Engineer: The target is a bacterial endonuclease, an enzyme that cuts nucleic acid, and the chain shown may be only one domain of it. The binder is an antibody Fv, a VH paired with a VL.
Target sequence: MWFCYIVKCSDSSYYVGITKDLESRVSEHNAGYGSAYTAARRPVRLLWYEEHETRSSATKREGQIKRWRRAQKETLIAERSHSPV
Starting VH and VL sequences: VH: QVQLVQSGAEVKKPGASVKVSCKASGYTFTSSSDHWVRQAPGQGLEWMGTISDEYLGTNYAQKFQGRVSMTRDTSTSTVYMELSSLRYEDTAVYYCARAPGRRTRRGGEKITKYLEYWGQGTLVTVSS VL: QSVLTQPASVSGSPGQSITISCTGTSSDVGSDYEISWYQQHPGKAPKLMIYEDSKRASGVSSRFSGSKSGNTASLTISGLQAEDEADYYCFSRIGFRVYVFGGGTKLTVL

Predicted starting complex, target first:
Amino acid sequence: MWFCYIVKCSDSSYYVGITKDLESRVSEHNAGYGSAYTAARRPVRLLWYEEHETRSSATKREGQIKRWRRAQKETLIAERSHSPV
Amino acid sequence: QVQLVQSGAEVKKPGASVKVSCKASGYTFTSSSDHWVRQAPGQGLEWMGTISDEYLGTNYAQKFQGRVSMTRDTSTSTVYMELSSLRYEDTAVYYCARAPGRRTRRGGEKITKYLEYWGQGTLVTVSS
Amino acid sequence: QSVLTQPASVSGSPGQSITISCTGTSSDVGSDYEISWYQQHPGKAPKLMIYEDSKRASGVSSRFSGSKSGNTASLTISGLQAEDEADYYCFSRIGFRVYVFGGGTKLTVL
Repeated sequence: MWFCYIVKCSDSSYYVGITKDLESRVSEHNAGYGSAYTAARRPVRLLWYEEHETRSSATKREGQIKRWRRAQKETLIAERSHSPV
Repeated sequence: QVQLVQSGAEVKKPGASVKVSCKASGYTFTSSSDHWVRQAPGQGLEWMGTISDEYLGTNYAQKFQGRVSMTRDTSTSTVYMELSSLRYEDTAVYYCARAPGRRTRRGGEKITKYLEYWGQGTLVTVSS
Repeated sequence: QSVLTQPASVSGSPGQSITISCTGTSSDVGSDYEISWYQQHPGKAPKLMIYEDSKRASGVSSRFSGSKSGNTASLTISGLQAEDEADYYCFSRIGFRVYVFGGGTKLTVL
């Protein structure tokens, strides 16, 4: 199982990524070892995720979402079907 | 050595709410996950939901969505579960349990997916 | 939704080995997620016995072992003793931060 996910950074920007262990990945971001982008913008908070059976499917979705404008990302987050609550 | 100590037994009327506390003592990771599990008389274990740190938040079993609320007070190492609109079938022993975090080599934590530490249980009886 | 299915009861004689099964109703969820096993004596809180499919918790006898193949996990208790008489539950994640217990298995030592 792979996850495609969106976190909200401390500057209110969004970061999109993929992982096999989403809970631990959020912890890694907040410890400063997730990415340079999120390390500079801690803390981050999980807003949305989507389950994928393959890495390829998750990667494709990640690329699609990364190209979206903020409003499109916010629409996706607001649908709540995969929000962590 | 971690201990989880829960608040005492409660008797409530239908329609009321109950708030059960679970205080951790000993070593505590702030990135660990806490879980609430209940067991009705003569029945099996039923997972109710989980709460982690403020960045991951809570997630509840669908059955309890809208009636359950879980909160943490990290300054007192206490986790709370509140169940509202109580019914007779909510009579059960309520357990808190903890899935510990494990430090990784890179300084983050692996959040484990098993319930290593358990509270003693809190009997909640719903009767008129 | 996935449900973890356990036999309602199993029994064995002192010194024998028994196996308790735990089968997921969704093969993808069951095979992708770690199983843990809990022992519960009457009136007591559950106790972690096996985690991450096959690892014994601290202080748990080597008579207890766990395995997983496909969407079925197994708890095996060898050299059965009277104190092993208890209820046993499997526990698994069935989605992101969504968990379920199996229905439980009553072990009787005859």
What does the site look like?

Analyst: Numbering simply runs along each chain as shown. The site centers on a target helix carrying L22, E23, S24, V26, S27, E28, N30 and A31. Beside it lie strand residues F3, R45, L46 and Y49, and loop residues including K20, D21, Y33, P43 and V85. It mixes acidic patches (D21, E23, E28), basic spots (K20, R45) and greasy surface.

Engineer: How does the starting design sit on it?

Analyst: In CDR-H2, the backbone of VH E54 hydrogen-bonds target R45, VH Y55 covers N30 and P43 and pairs backbone to backbone with L46, and VH L56 rests on E23 and V26. In CDR-H3, VH R106 lies on Y33, VH I111 meets E23 and S24, and VH K113 forms salt bridges with D21 and E23. In CDR-L3, VL R93 and R97 pair with E23, while VL F96 sits among F3, L22, E23, L46 and Y49. All structures and all shifts in binding discussed here come from computation, not from experiment.

Engineer: The first candidate combines VH E54Q, Y55I and G108R. What happens?

Analyst: A large predicted loss, so the template stays. The model finds no reliable placement for this variant, so its new contacts can't be read. In the template, E54 and Y55 hold R45, N30, P43 and L46, while G108 only comes near A31 and Y33. Perhaps losing the negative charge near R45 and the ring at 55 both hurt, but the three substitutions can't be separated.

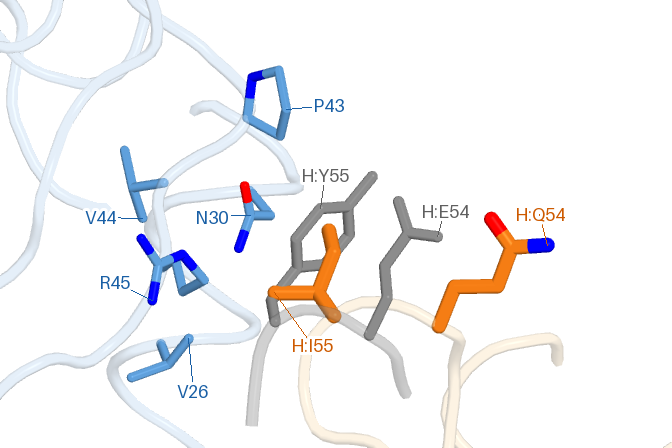
Close-up of VH Y55I and E54Q, old side chains gray and new ones orange, with target V26, N30, P43, V44 and R45 in blue. In every panel, a dashed line is a polar contact in that particular model; the text follows the consensus of the predictions, so the two can differ.

Engineer: Next, from the same template, VH I111Y with VL Y99L?

Analyst: The modelled interface deteriorates, and the template is kept. I111 rests on target E23, and its backbone hydrogen-bonds S24; VL Y99 makes only slight contact with E23. Again no dependable pose emerges. Tyrosine's extra bulk at 111 may be hard to fit, though the pair leaves that unproven.

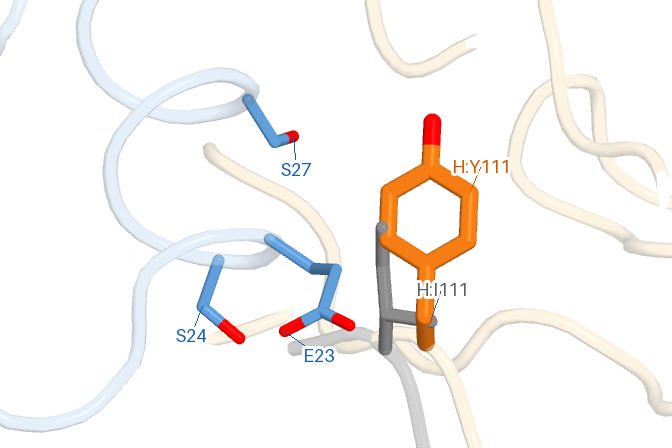
Close-up of VH I111Y with target E23, S24 and S27.

Engineer: And VH G108Y in CDR-H3 together with VL R97L in CDR-L3?

Analyst: This pair is predicted to bind more tightly and becomes the new template. Y108 now covers target S27, E28, A31 and Y33, where glycine had almost nothing to offer. L97 still rests on E23 but gives up its salt bridge. Elsewhere, VH E54 gains a salt bridge with R45, while I111 loses its contacts with E23 and S24. The likely benefit is the added aromatic surface at 108, although the share due to L97 is unknown.

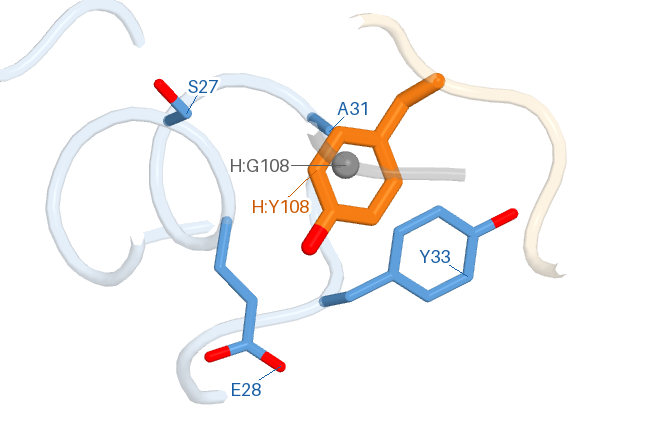
Close-up of VH G108Y with target S27, E28, A31 and Y33.

Engineer: On that template, what do VH E54A and VL Y33E do?

Analyst: They are predicted to be deleterious, and the template stands. E54 had a backbone hydrogen bond and a salt bridge with target R45; A54 merely sits nearby. VL Y33 had only brushed M1, and E33 touches nothing steadily. New salt bridges from VL R93 to D21 and E23 don't make up the difference. Alanine has no charge to answer R45, which probably matters.

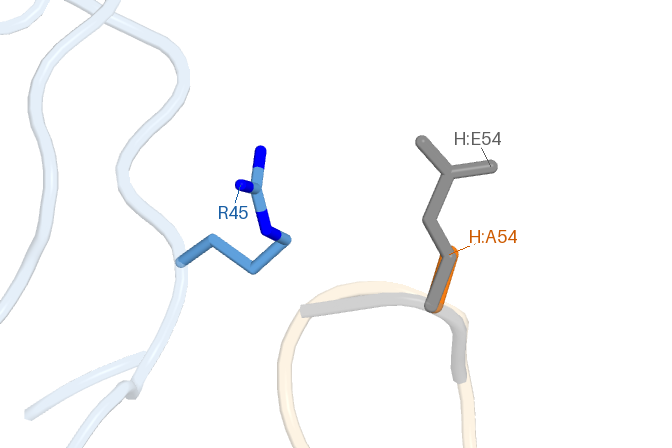
Close-up of VH E54A with target R45.

Engineer: The next candidate carries VH S32Y and K110R plus VL R93K. How does it fare?

Analyst: There is a predicted gain, and all three substitutions enter the template. VL K93 forms salt bridges with target D21 and E23, where R93 had only loose contact in the previous template. VH R110 settles against S24, and VL L97 adds a backbone hydrogen bond to E23. VH 32 has no steady contact before or after. A positive charge at VL 93 suits this acidic patch, but the gain belongs to the set.

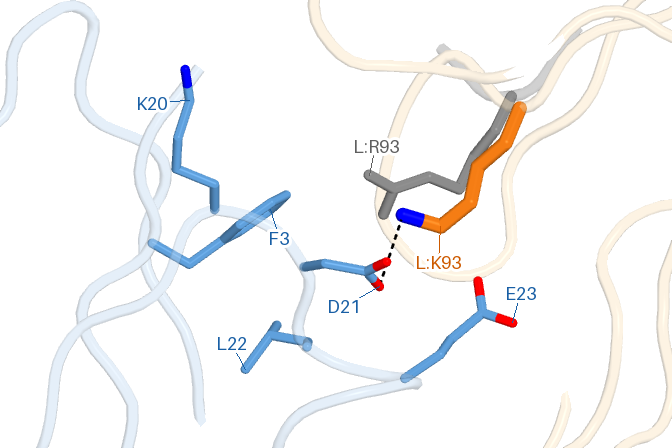
Close-up of VL R93K with target F3, K20, D21, L22 and E23.

Engineer: What about VH Y55S with VL K93F and Y99G?

Analyst: The predicted binding weakens greatly, and the template is unchanged. S55 keeps the backbone pairing with target L46 but loses the packing on P43. F93 gives up the salt bridges to D21 and E23, and G99 gives up a hydrogen bond to E23. Less surface at 55 and less positive charge by the acids is a reasonable joint explanation.

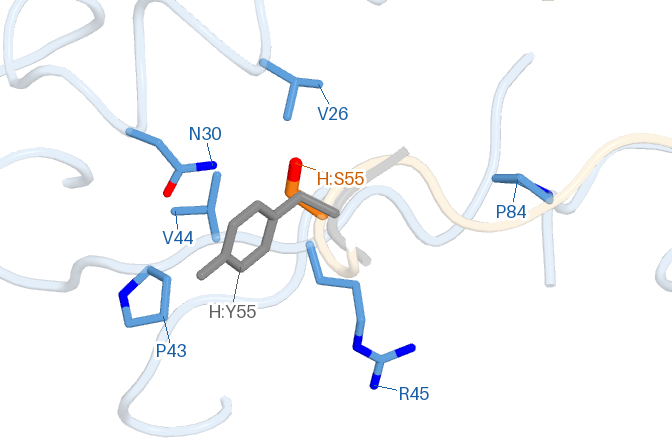
Close-up of VH Y55S with target V26, N30, P43, V44, R45 and P84.

Engineer: Now two VL substitutions, D32S in CDR-L1 and L97F in CDR-L3?

Analyst: Together they are strongly deleterious in the prediction, so neither is carried forward. D32 had packed against target K20 and formed a salt bridge with it; S32 is only close by. F97 still rests on E23 but lacks the backbone hydrogen bond. The whole pose shifts, too. Losing the charge opposite K20 and fitting a bulkier ring at 97 could each contribute.

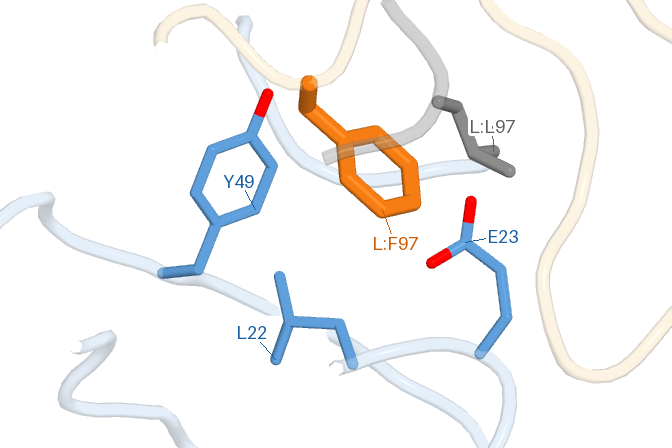
Close-up of VL L97F, the old binder laid onto the new pose, with target L22, E23 and Y49.

Engineer: VH T58I and Y108F come next. Any effect?

Analyst: Essentially none: the pair is predicted to be neutral, and the template remains. I58 rests on target V85 just as T58 did. F108 covers S27, E28, A31 and Y33, so the aromatic ring seems to matter more here than tyrosine's hydroxyl.

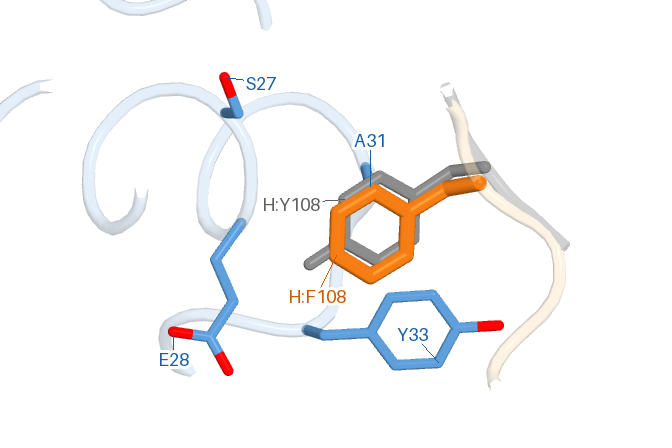
Close-up of VH Y108F with target S27, E28, A31 and Y33.

Engineer: VH 55 again, this time Y55L, alongside VL D28E?

Analyst: A large predicted loss; the template holds. Yet L55 packs on target P43 and R45 and keeps the backbone pairing with L46, and VL 28 touches nothing steadily in either version. Some contacts do vanish elsewhere, including VL K93's salt bridge with D21 and VL L97's hydrogen bond to E23. Leucine lacks the aromatic ring, but the contacts at 55 don't explain so large a drop.

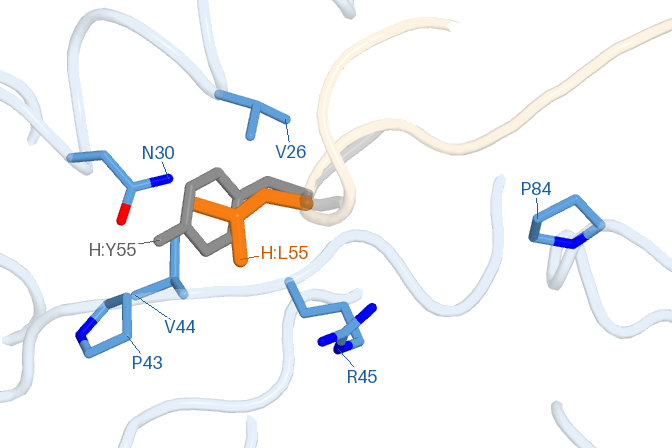
Close-up of VH Y55L with target V26, N30, P43, V44, R45 and P84.

Engineer: What if VH takes two acids, L56E and R110E?

Analyst: The modelled interface deteriorates severely, and the template is retained. L56 had rested on target E23 and V26, with its backbone bonded to H82, and R110 had packed on S24. The variant has no trustworthy pose. New negative charge near E23 is probably repelled, though the two substitutions are not told apart.

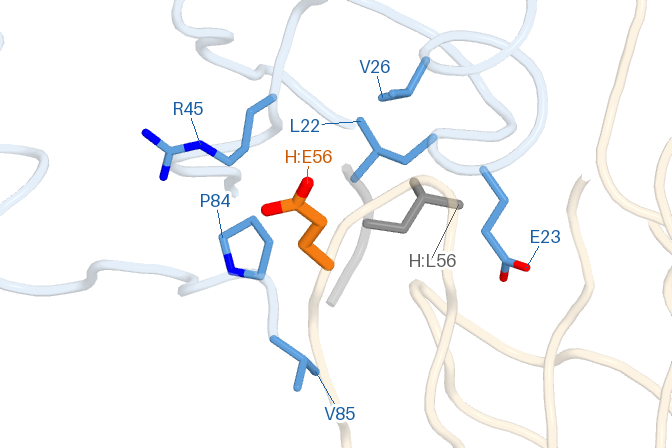
Close-up of VH L56E, the variant laid onto the earlier design's pose, with target L22, E23, V26, R45, P84 and V85.

Engineer: And VH S31D, E54L and L56Q together?

Analyst: Predicted to bind far more weakly, so the template stays put. S31 had no steady contact, E54 lay near target R45, P84 and V85, and L56 covered E23 and V26. Once more the model can't place the variant with confidence. The set swaps a charge for grease at 54 and grease for polarity at 56, a plausible double mismatch.

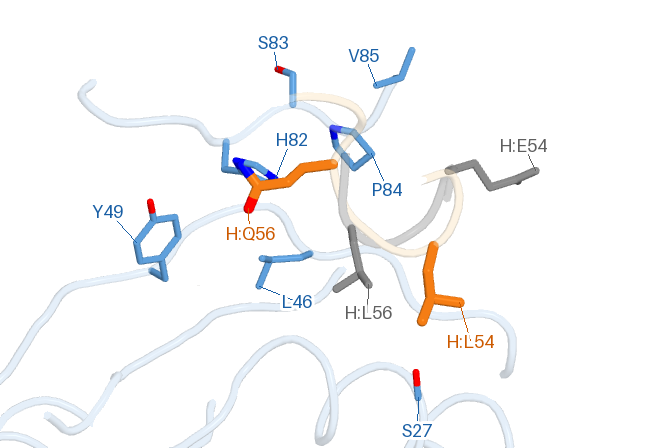
Close-up of VH L56Q and E54L, the variant laid onto the earlier design's pose, with target S27, L46, Y49, H82, S83, P84 and V85.

Engineer: Two small VH substitutions now, T58S and A99S?

Analyst: The modelled interface improves, and this becomes the template. The contacts don't say why. S58 loses the packing that T58 had on target V85, and position 99 touches nothing steadily before or after. Hydrogen bonds from VH K113 to S24 and VL Y99 to E23 also disappear, so the gain is best left unexplained.

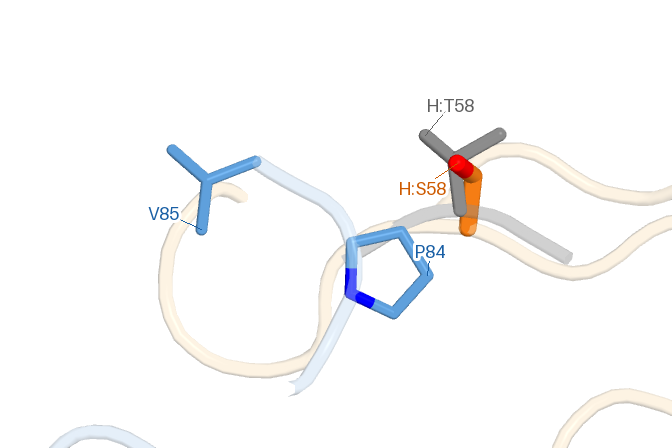
Close-up of VH T58S with target P84 and V85.

Engineer: From this template, VH E54Y and R106F?

Analyst: The pair is predicted to be highly deleterious; the template is unaltered. Y54 still packs on and hydrogen-bonds target R45, but E54's salt bridge is gone. F106 keeps its packing on Y33 but loses R106's salt bridge with E28. Giving up two charge pairs is the likeliest cause, even with new contacts to V85 and S83 nearby.

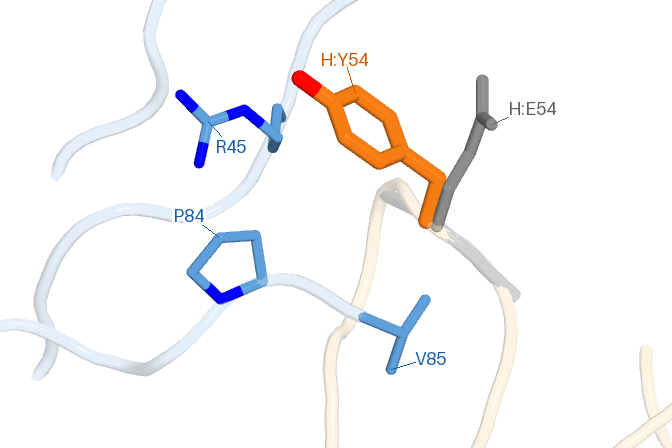
Close-up of VH E54Y with target R45, P84 and V85.

Engineer: What do VH G57F and K113S do?

Analyst: They bring a large predicted loss, and the template is kept. F57 finds plenty to touch: target L46, L47, Y49, R80 and H82. But the pose shifts, all of E54's contacts with R45 are lost, and S113 drops K113's salt bridge with D21. Phenylalanine's bulk in place of glycine probably forces the loop to move, so extra contact is no guarantee of a better interface.

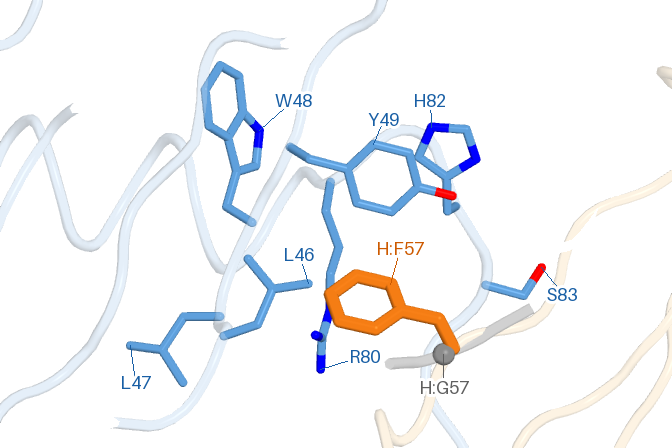
Close-up of VH G57F, the old binder laid onto the new pose, with target L46, L47, W48, Y49, R80, H82 and S83.

Engineer: Then three in CDR-H2: VH E54W, L56R and S58V?

Analyst: Predicted binding falls sharply, with no change to the template. No pose can be relied on. E54 had its backbone hydrogen bond, packing and salt bridge with target R45, and L56 lay on E23 and V26. R56 would bring positive charge near E23, so attraction alone evidently doesn't rescue the set; tryptophan's lack of charge opposite R45 may weigh more.

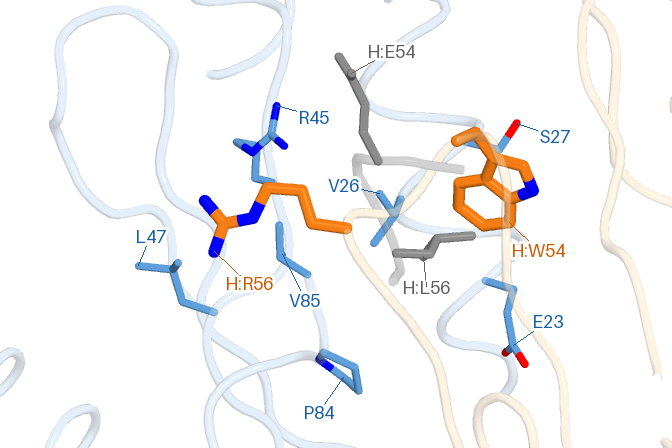
Close-up of VH E54W and L56R, the variant laid onto the earlier design's pose, with target E23, V26, S27, R45, L47, P84 and V85.

Engineer: And VH Y55V with VL D32N and Y33F?

Analyst: Strongly deleterious by prediction, so the template stands. V55 packs on target V26 and R45 and keeps the backbone pairing with L46, but loses P43. N32 is merely near K20, without D32's salt bridge, and E54 loses its backbone hydrogen bond and packing with R45. The missing ring at 55 and missing charge at VL 32 are both reasonable suspects.

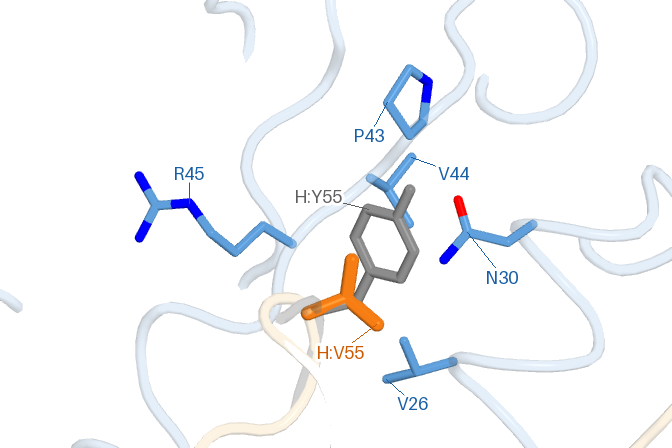
Close-up of VH Y55V with target V26, N30, P43, V44 and R45.

Engineer: So which design is best overall?

Analyst: The candidate that added VH T58S and A99S. It also carries VH S32Y, G108Y and K110R and VL R93K and R97L, and is predicted to bind far more tightly than the start.
Final VH and VL sequences: VH: QVQLVQSGAEVKKPGASVKVSCKASGYTFTSYSDHWVRQAPGQGLEWMGTISDEYLGSNYAQKFQGRVSMTRDTSTSTVYMELSSLRYEDTAVYYCARSPGRRTRRGYERITKYLEYWGQGTLVTVSS VL: QSVLTQPASVSGSPGQSITISCTGTSSDVGSDYEISWYQQHPGKAPKLMIYEDSKRASGVSSRFSGSKSGNTASLTISGLQAEDEADYYCFSKIGFLVYVFGGGTKLTVL

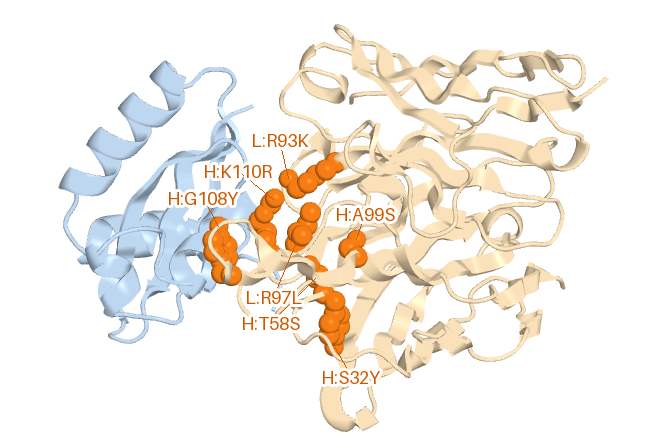
The whole final complex, target pale blue and binder pale orange, with the side chains that differ from the start as orange spheres.

Engineer: What does this target want from a binder?

Analyst: The predictions favor a negative charge at VH 54, facing target R45: Q, A, L, Y and W all fare worse, though always alongside other substitutions. They favor tyrosine at VH 55, since I, S, L and V all come with large losses, even where the backbone pairing with L46 survives. At VH 56 they favor leucine over E, Q or R, against E23 and V26.

In CDR-H3, an aromatic at VH 108 suits the surface around A31 and Y33, and Y and F look interchangeable. Positive side chains at VH 106, 110 and 113 fit near E28, S24 and D21. On VL, lysine at 93 meets the acidic patch, aspartate at 32 answers K20, and leucine at 97 serves better than phenylalanine in the one pairing tried. VL F96 fills a greasy pocket and is never varied.

What to avoid is acid near E23, bulk at VH 57, and neutral swaps at the charged pairs. Most of these lessons rest on combined substitutions, so single changes would be needed to confirm them.